A binder for this site on the ASCH domain-containing protein from Segatella has to cover a chemically mixed surface. Along a helix and the neighbouring strands, aliphatic side chains and tyrosine rings lie among charged and polar groups. Burying the former is favourable, but the latter need new partners when they lose their water.

The target sequence is: MITVEDIQIKVYQLLKEKLKAVKLTGSVGYTRHDFTKEDVIILSKGSEGSSDLCAGSIVVNIHVPDIKRKKKDGSILYDINFPRLMEIRTATIEALNSYYNAEEGYNWVISHLDPATKEQDKDEHFFPVYLEIYIRHNK

The starting binder, a 71-residue pair of helices joined by a loop, is: DKELIRLWDRFMKEQHELEQEYRNKLRARRKKKGKKFLDEEEIEEFRKFAEKYRREFRKFFRKLLRLRRAR

Structure prediction before any mutation:
Amino acid sequence: MITVEDIQIKVYQLLKEKLKAVKLTGSVGYTRHDFTKEDVIILSKGSEGSSDLCAGSIVVNIHVPDIKRKKKDGSILYDINFPRLMEIRTATIEALNSYYNAEEGYNWVISHLDPATKEQDKDEHFFPVYLEIYIRHNK
Amino acid sequence: DKELIRLWDRFMKEQHELEQEYRNKLRARRKKKGKKFLDEEEIEEFRKFAEKYRREFRKFFRKLLRLRRAR
Repeated sequence: MITVEDIQIKVYQLLKEKLKAVKLTGSVGYTRHDFTKEDVIILSKGSEGSSDLCAGSIVVNIHVPDIKRKKKDGSILYDINFPRLMEIRTATIEALNSYYNAEEGYNWVISHLDPATKEQDKDEHFFPVYLEIYIRHNK
Repeated sequence: DKELIRLWDRFMKEQHELEQEYRNKLRARRKKKGKKFLDEEEIEEFRKFAEKYRREFRKFFRKLLRLRRAR
């Protein structure tokens, strides 16, 4: 039976190819290295089920740094870069068509989309894109 | 279990066709309007489609689990 982590690698490969035209300032990956960059991060949320049938989830987080603006009093204002977030999210949604691998016995679907979320300790926002994964035992 | 594989393949074929039809309409609309990204209205439409699609998958998966326990 294929694992959610094996499927996570497939999602990574697909997004790395499909998001080339978006020209991220950072990368498609599993962890972040530079919080001043645009990153698309793929996280496994684990799986649950039997030896025959398993369900899991993957989250794709689209991170975009805020727009930095200096106010008249010298303080710094950080605004959401909504157009850039939407551009990358659209490309990500289009890249993540429902997928079915009959030979390996799994599929994924986009299960929902959350609104843009501010990172508490960083000057950025992110869009989470949720995938539900279903895996069957191959006999 | 060949029966489980057959049921899964049939379900996936039906659901994939529905999704492809929906996504093709969405792409055509964006191309016709010259838009570079999905706006919030289009995202809300997609979210509703995704919820319905997820609900069908979960219902199907629960049905498979019941059939496995009965055997």

All structures and effects on binding described here are a model's predictions, presumably reasonable but never measured. Each round makes one or more swaps in the binder and is compared with the parent, the best design so far.

Round 1 tries R23E + F37L + Y53A, and the result is a large predicted loss. In the parent, Arg23 hydrogen-bonds to the target's Asn97 and to the backbone of Ile93 and Leu96. The binder's Phe37 covers target Met86 and Thr90, and its Tyr53 rests on target Val109. The variant cannot be placed reliably on the target, and no single swap can be blamed.

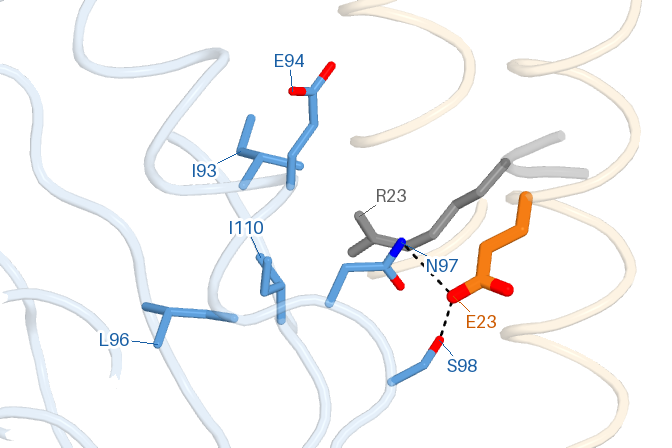
R23E near target Ile93, Leu96 and Asn97, with the old side chain in gray, the new one in orange and target residues in blue. Dashes in these pictures mark polar contacts in a single prediction; a bond that most other predictions lack is treated as absent in the text.

Round 2, W8F, comes out far ahead in the prediction. Trp8, in the first helix, lies against the target's Leu53, Tyr100, Tyr134, Ile135 and Arg136, and phenylalanine keeps all of these but Tyr100. Elsewhere, binder Arg27 gains a salt bridge to target Glu94, and binder Glu51 a hydrogen bond to target His112. The smaller ring may let both helices settle more comfortably. This variant becomes the parent.

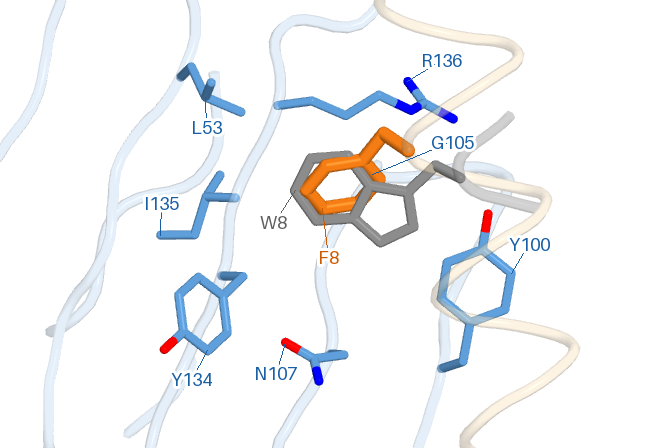
W8F among target Leu53, Tyr100, Tyr134, Ile135 and Arg136.

In round 3, R54A leaves predicted binding about the same. Arg54, in the second helix, touches the target's Ser111 and Glu132, whereas alanine reaches only Ser111. The long, charged side chain appears dispensable, but the swap is not kept.

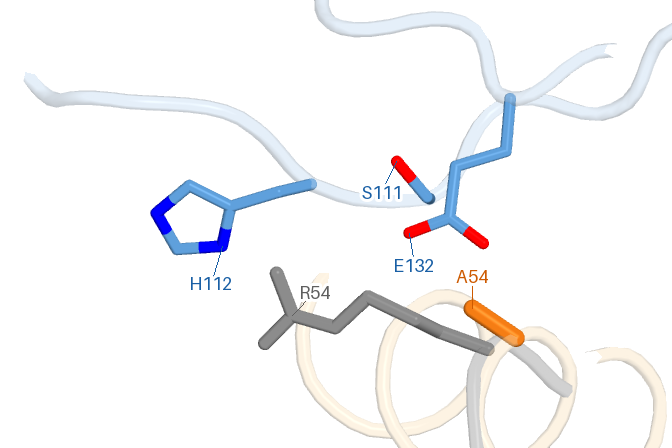
R54A beside target Ser111, His112 and Glu132.

Round 4 introduces M12F, which is predicted to bind worse. Both side chains reach from the first helix to the target's Tyr100, Asn107 and Tyr134, so the contacts do not explain the loss. Flexible methionine may fit between these residues better than a rigid ring does.

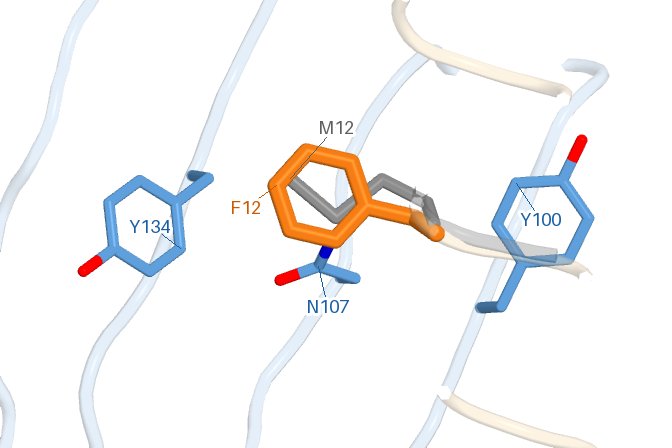
M12F with target Tyr100, Asn107 and Tyr134.

With D9V, round 5 falls far behind in the prediction. The binder's Asp9 hydrogen-bonds to target Tyr100 and forms a salt bridge with target Arg136. Valine can do neither and is less suited to a helix, and the variant has no dependable bound arrangement. The carboxylate probably helps anchor this end of the first helix.

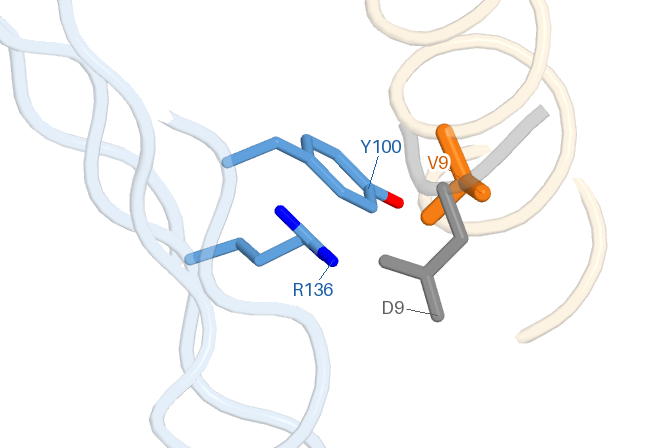
D9V next to target Tyr100 and Arg136.

Round 6 combines H16Q + R30L + F61I with no clear predicted change. Gln16 preserves histidine's hydrogen bond to the backbone of target Ser98, while Leu30 gives up a salt bridge to target Glu94. In the second helix, Ile61 still meets the target's Leu53 and Tyr134 but loses Cys54 and Ala55. These positions seem to allow some latitude, and the parent stands.

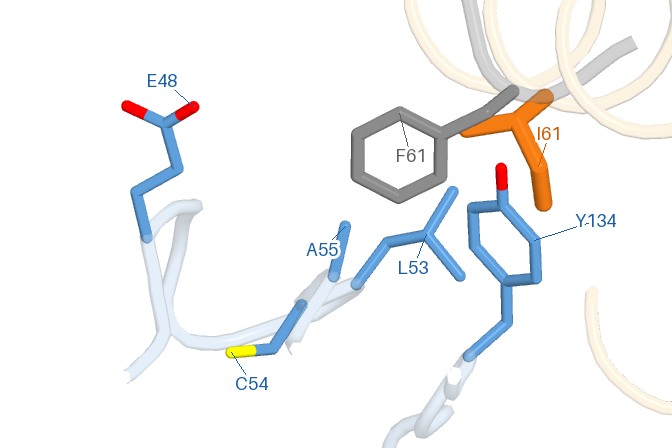
F61I against target Leu53, Cys54, Ala55 and Tyr134.

Round 7, R54N, is predicted to diminish binding sharply. Asn54 keeps target Ser111, loses Glu132 and adds a hydrogen bond to the backbone of Ile110. Alanine also loses Glu132, without penalty, so the cause probably lies in asparagine itself. It is a poor helix former, and its new bond may shift the binder, whose Phe8 and Met12 lose contact with target Ile135 and Tyr134, respectively.

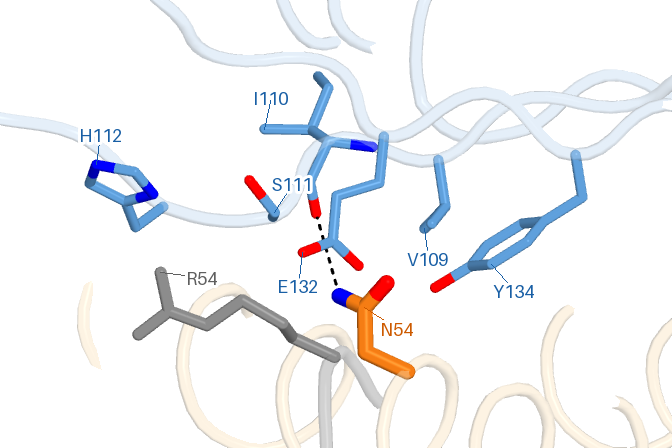
R54N near target Ile110, Ser111 and Glu132.

In round 8, F8W + H16Y + Q20N gives a predicted loss. Trp8 regains target Tyr100, but the salt bridge from binder Asp9 to target Arg136 disappears. Tyr16 only grazes target Ser98, where histidine makes hydrogen bonds, and Asn20, like glutamine, hardly reaches target Asn97. The result agrees with round 2, although tryptophan need not be the only cause.

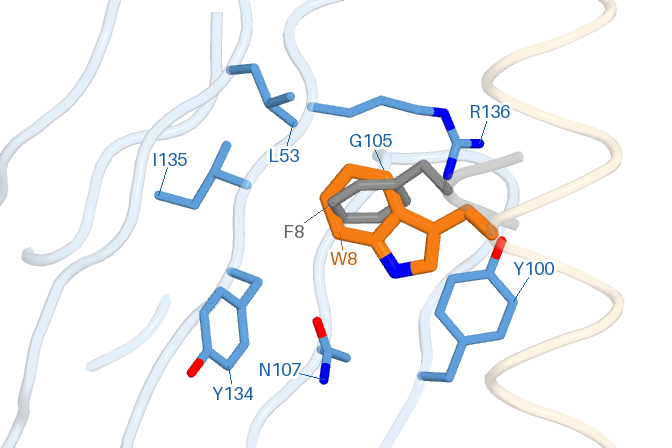
F8W among target Leu53, Tyr100, Tyr134 and Arg136.

Round 9 makes the swap L38I and comes out far behind in the prediction. Either loop residue lies against the target's Thr90 and Ile93 and hydrogen-bonds to Thr90 through its backbone. Only the distant bond from binder Glu51 to target His112 is lost, so the contacts explain little. Isoleucine branches closer to the backbone and may strain the loop.

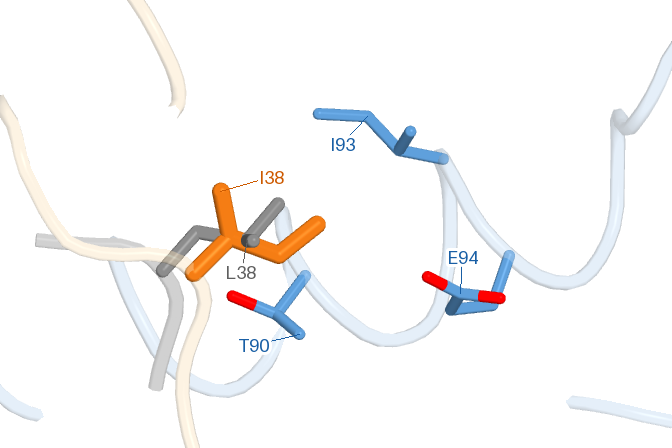
L38I beside target Thr90, Ile93 and Glu94.

Round 10 brings F46L + R54A + R68E, a predicted gain. All three lie in the second helix. Leu46 keeps the target's Ile93 and Leu113 while releasing Ile110, and Ala54 keeps target Ser111. Glu68 trades arginine's salt bridge with target Asp52 for a hydrogen bond to target Ser50 and contact with Leu53, despite bringing like charges together. Since R54A alone is neutral in round 3, the benefit probably involves one or both of the other swaps. All three pass into the new parent, alongside W8F.

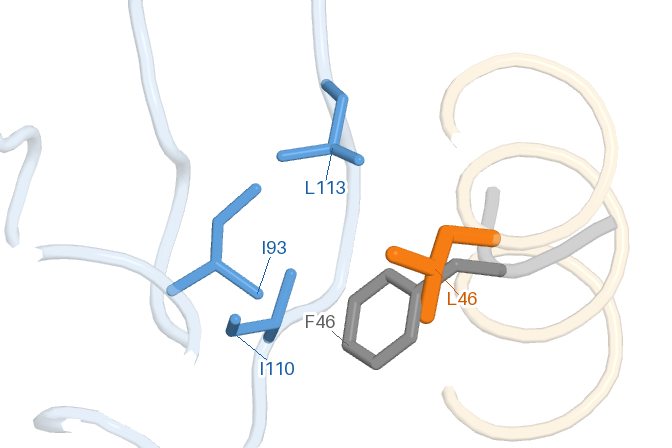
F46L with target Ile93, Ile110 and Leu113.

Round 11, L4I + E42D + I43M, finishes level with this parent in the prediction. Ile4 picks up target Leu53, and neither acid at binder position 42 has a lasting partner on the target. Met43 adds the target's Ile93 and Leu113 to the Arg89 and Phe127 that isoleucine already touches. More contact need not mean better predicted binding, and the swaps are dropped.

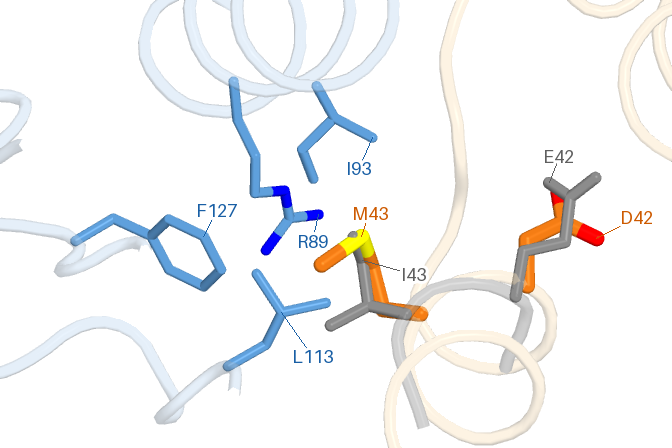
I43M and E42D, shown with target Arg89, Ile93, Leu113 and Phe127.

In round 12, E19A + Q20A + A54K is predicted to bind worse. Shortening binder Glu19 exchanges contact with target Ser98 for Val109, and Ala20 cannot make glutamine's hydrogen bond to target Asn97. Lys54 touches only target Ser111, as alanine does. Binder Asp9 also loses its bond to target Tyr100. A thinner polar network along the first helix is a plausible cause, though the lysine may contribute.

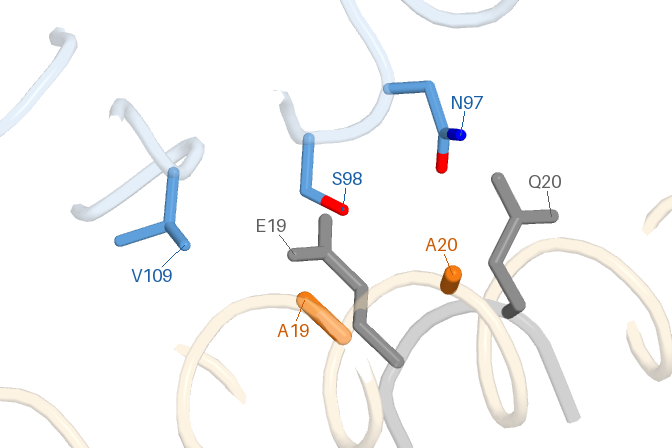
E19A and Q20A near target Asn97, Ser98 and Val109.

Round 13 takes I43M alone, and predicted binding is essentially unchanged. From near the start of the second helix, methionine again reaches target Ile93 as well as Arg89 and Phe127. The cost of ordering a flexible side chain may cancel the extra packing. Isoleucine stays.

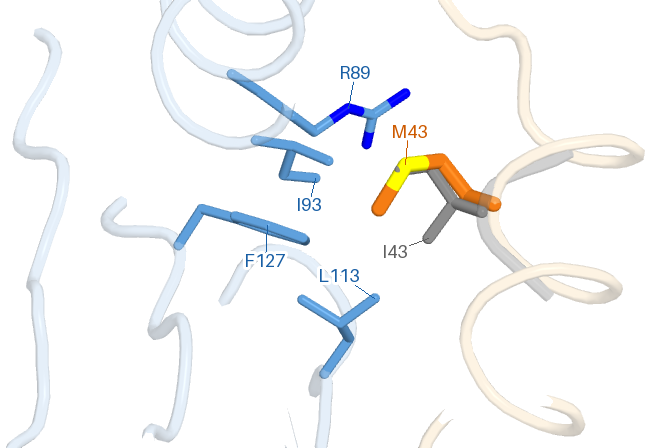
I43M with target Arg89, Ile93 and Phe127.

Round 14 tests R27V + A54M + F61R, for neither a predicted gain nor a loss. Val27 still touches target Glu94 but has no salt bridge, while Met54 extends to target Glu132. Arg61 holds the target's Ala55 and Tyr134 and lets go of Leu53 and Cys54, its long chain and flat tip perhaps standing in for part of the ring. The effects may offset one another, and none is carried forward.

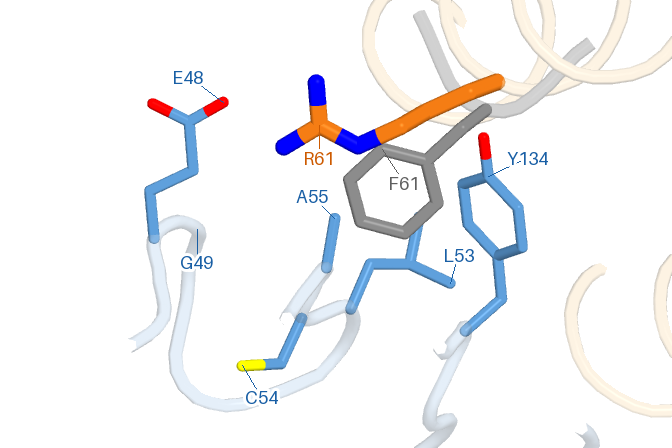
F61R beside target Leu53, Ala55 and Tyr134.

R23F, in round 15, also ties with the parent in the prediction and is not adopted. Phenylalanine lies against target Asn97 but cannot reproduce arginine's hydrogen bonds to that residue and to the backbone of Ile93. Those bonds appear dispensable, at least when a large ring fills the space.

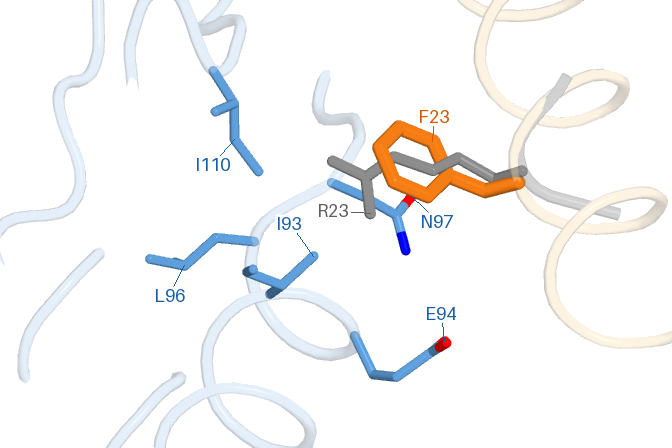
R23F near target Ile93, Glu94 and Asn97.

Round 16, R23Q + F37E + F61N, produces a large predicted loss. Gln23 touches target Asn97 without hydrogen bonding, and Asn61 retains only target Tyr134. Where the binder's Phe37 covers target Met86, Glu87 and Thr90, glutamate merely brushes the surface and brings a negative charge near Glu87. Replacing two packed rings with polar groups is a likely cause, though the swaps cannot be separated.

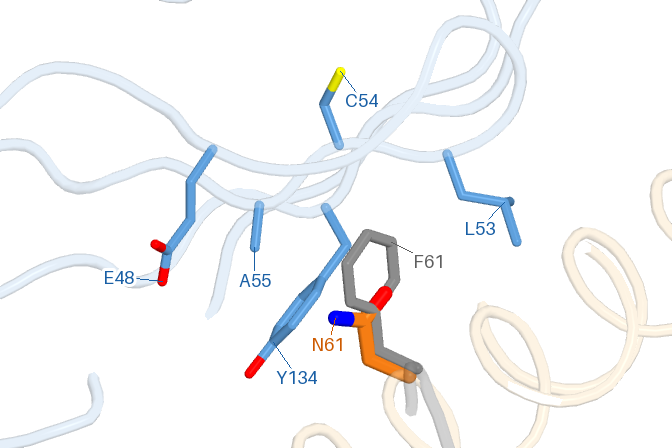
F61N with target Leu53, Cys54, Ala55 and Tyr134.

In round 17, A50G comes out behind in the prediction. The methyl group of binder Ala50 fits against the target's Ile110 and Ser111, which glycine scarcely reaches. Glycine probably both leaves a gap and loosens the second helix.

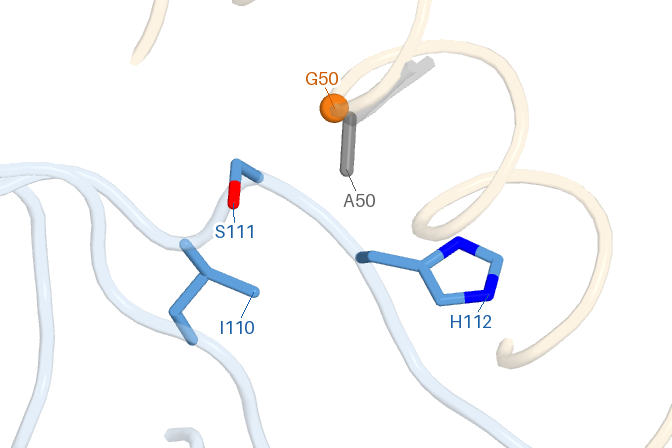
A50G beside target Ile110, Ser111 and His112.

Round 18 applies F37V + L46A + F61N, which is predicted to bind far worse. The swaps shrink side chains that cover three target patches, around Met86, Ile93 and Leu53 respectively, and no trustworthy placement of the binder emerges. The combined loss of nonpolar surface is presumably too great.

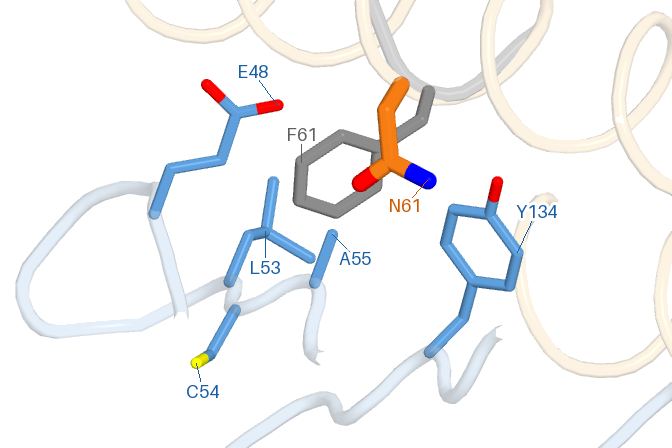
F61N, with the variant laid onto the parent's pose, near target Leu53, Cys54, Ala55 and Tyr134.

Round 19, F61Y, makes no appreciable difference to predicted binding. Tyrosine meets the same target residues as phenylalanine: Leu53, Cys54, Ala55 and Tyr134. Its hydroxyl appears to be accommodated without finding a hydrogen-bond partner on the target, and the parent is retained.

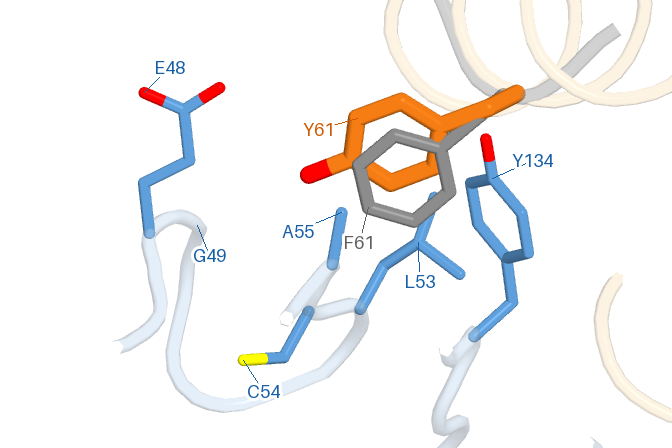
F61Y against target Leu53, Cys54, Ala55 and Tyr134.

The best design is therefore that of round 10, which carries W8F + F46L + R54A + R68E and is predicted to bind far better than the starting binder.

Its sequence is: DKELIRLFDRFMKEQHELEQEYRNKLRARRKKKGKKFLDEEEIEELRKFAEKYAREFRKFFRKLLRLERAR

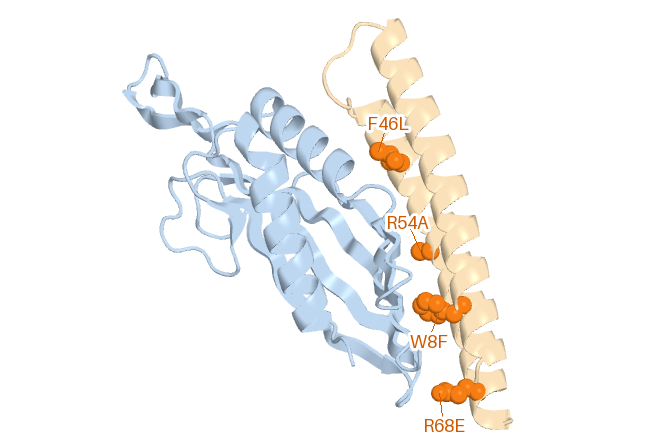
The whole final complex, with the target in pale blue, the binder in pale orange and the side chains that differ from the start as orange spheres.

For this target, the predictions favor well-sized nonpolar side chains supported by selected polar contacts. In the binder's first helix, they prefer phenylalanine to tryptophan at position 8 and methionine to phenylalanine at 12, both near target Tyr134, with Asp9 engaging target Tyr100 and Arg136. Polar residues at binder positions 16, 19 and 20 seem to suit target Asn97 and Ser98, although that evidence comes from combined swaps. In the loop, the predictions favor Leu38 and probably a large nonpolar residue at 37 against the target helix: every variant lacking Phe37 falls far behind, though always with other swaps present.

Along the binder's second helix, the favored design has Leu46 on target Ile93 and Leu113, alanines at 50 and 54 close to target Ser111, and Glu68 bonded to target Ser50. Position 61 accepts either phenylalanine or tyrosine over target Leu53 and Tyr134, and tolerates isoleucine or arginine in combinations. The swaps to avoid are valine at 9, isoleucine at 38, glycine at 50 and asparagine at 54, along with any set that strips several nonpolar contacts at once.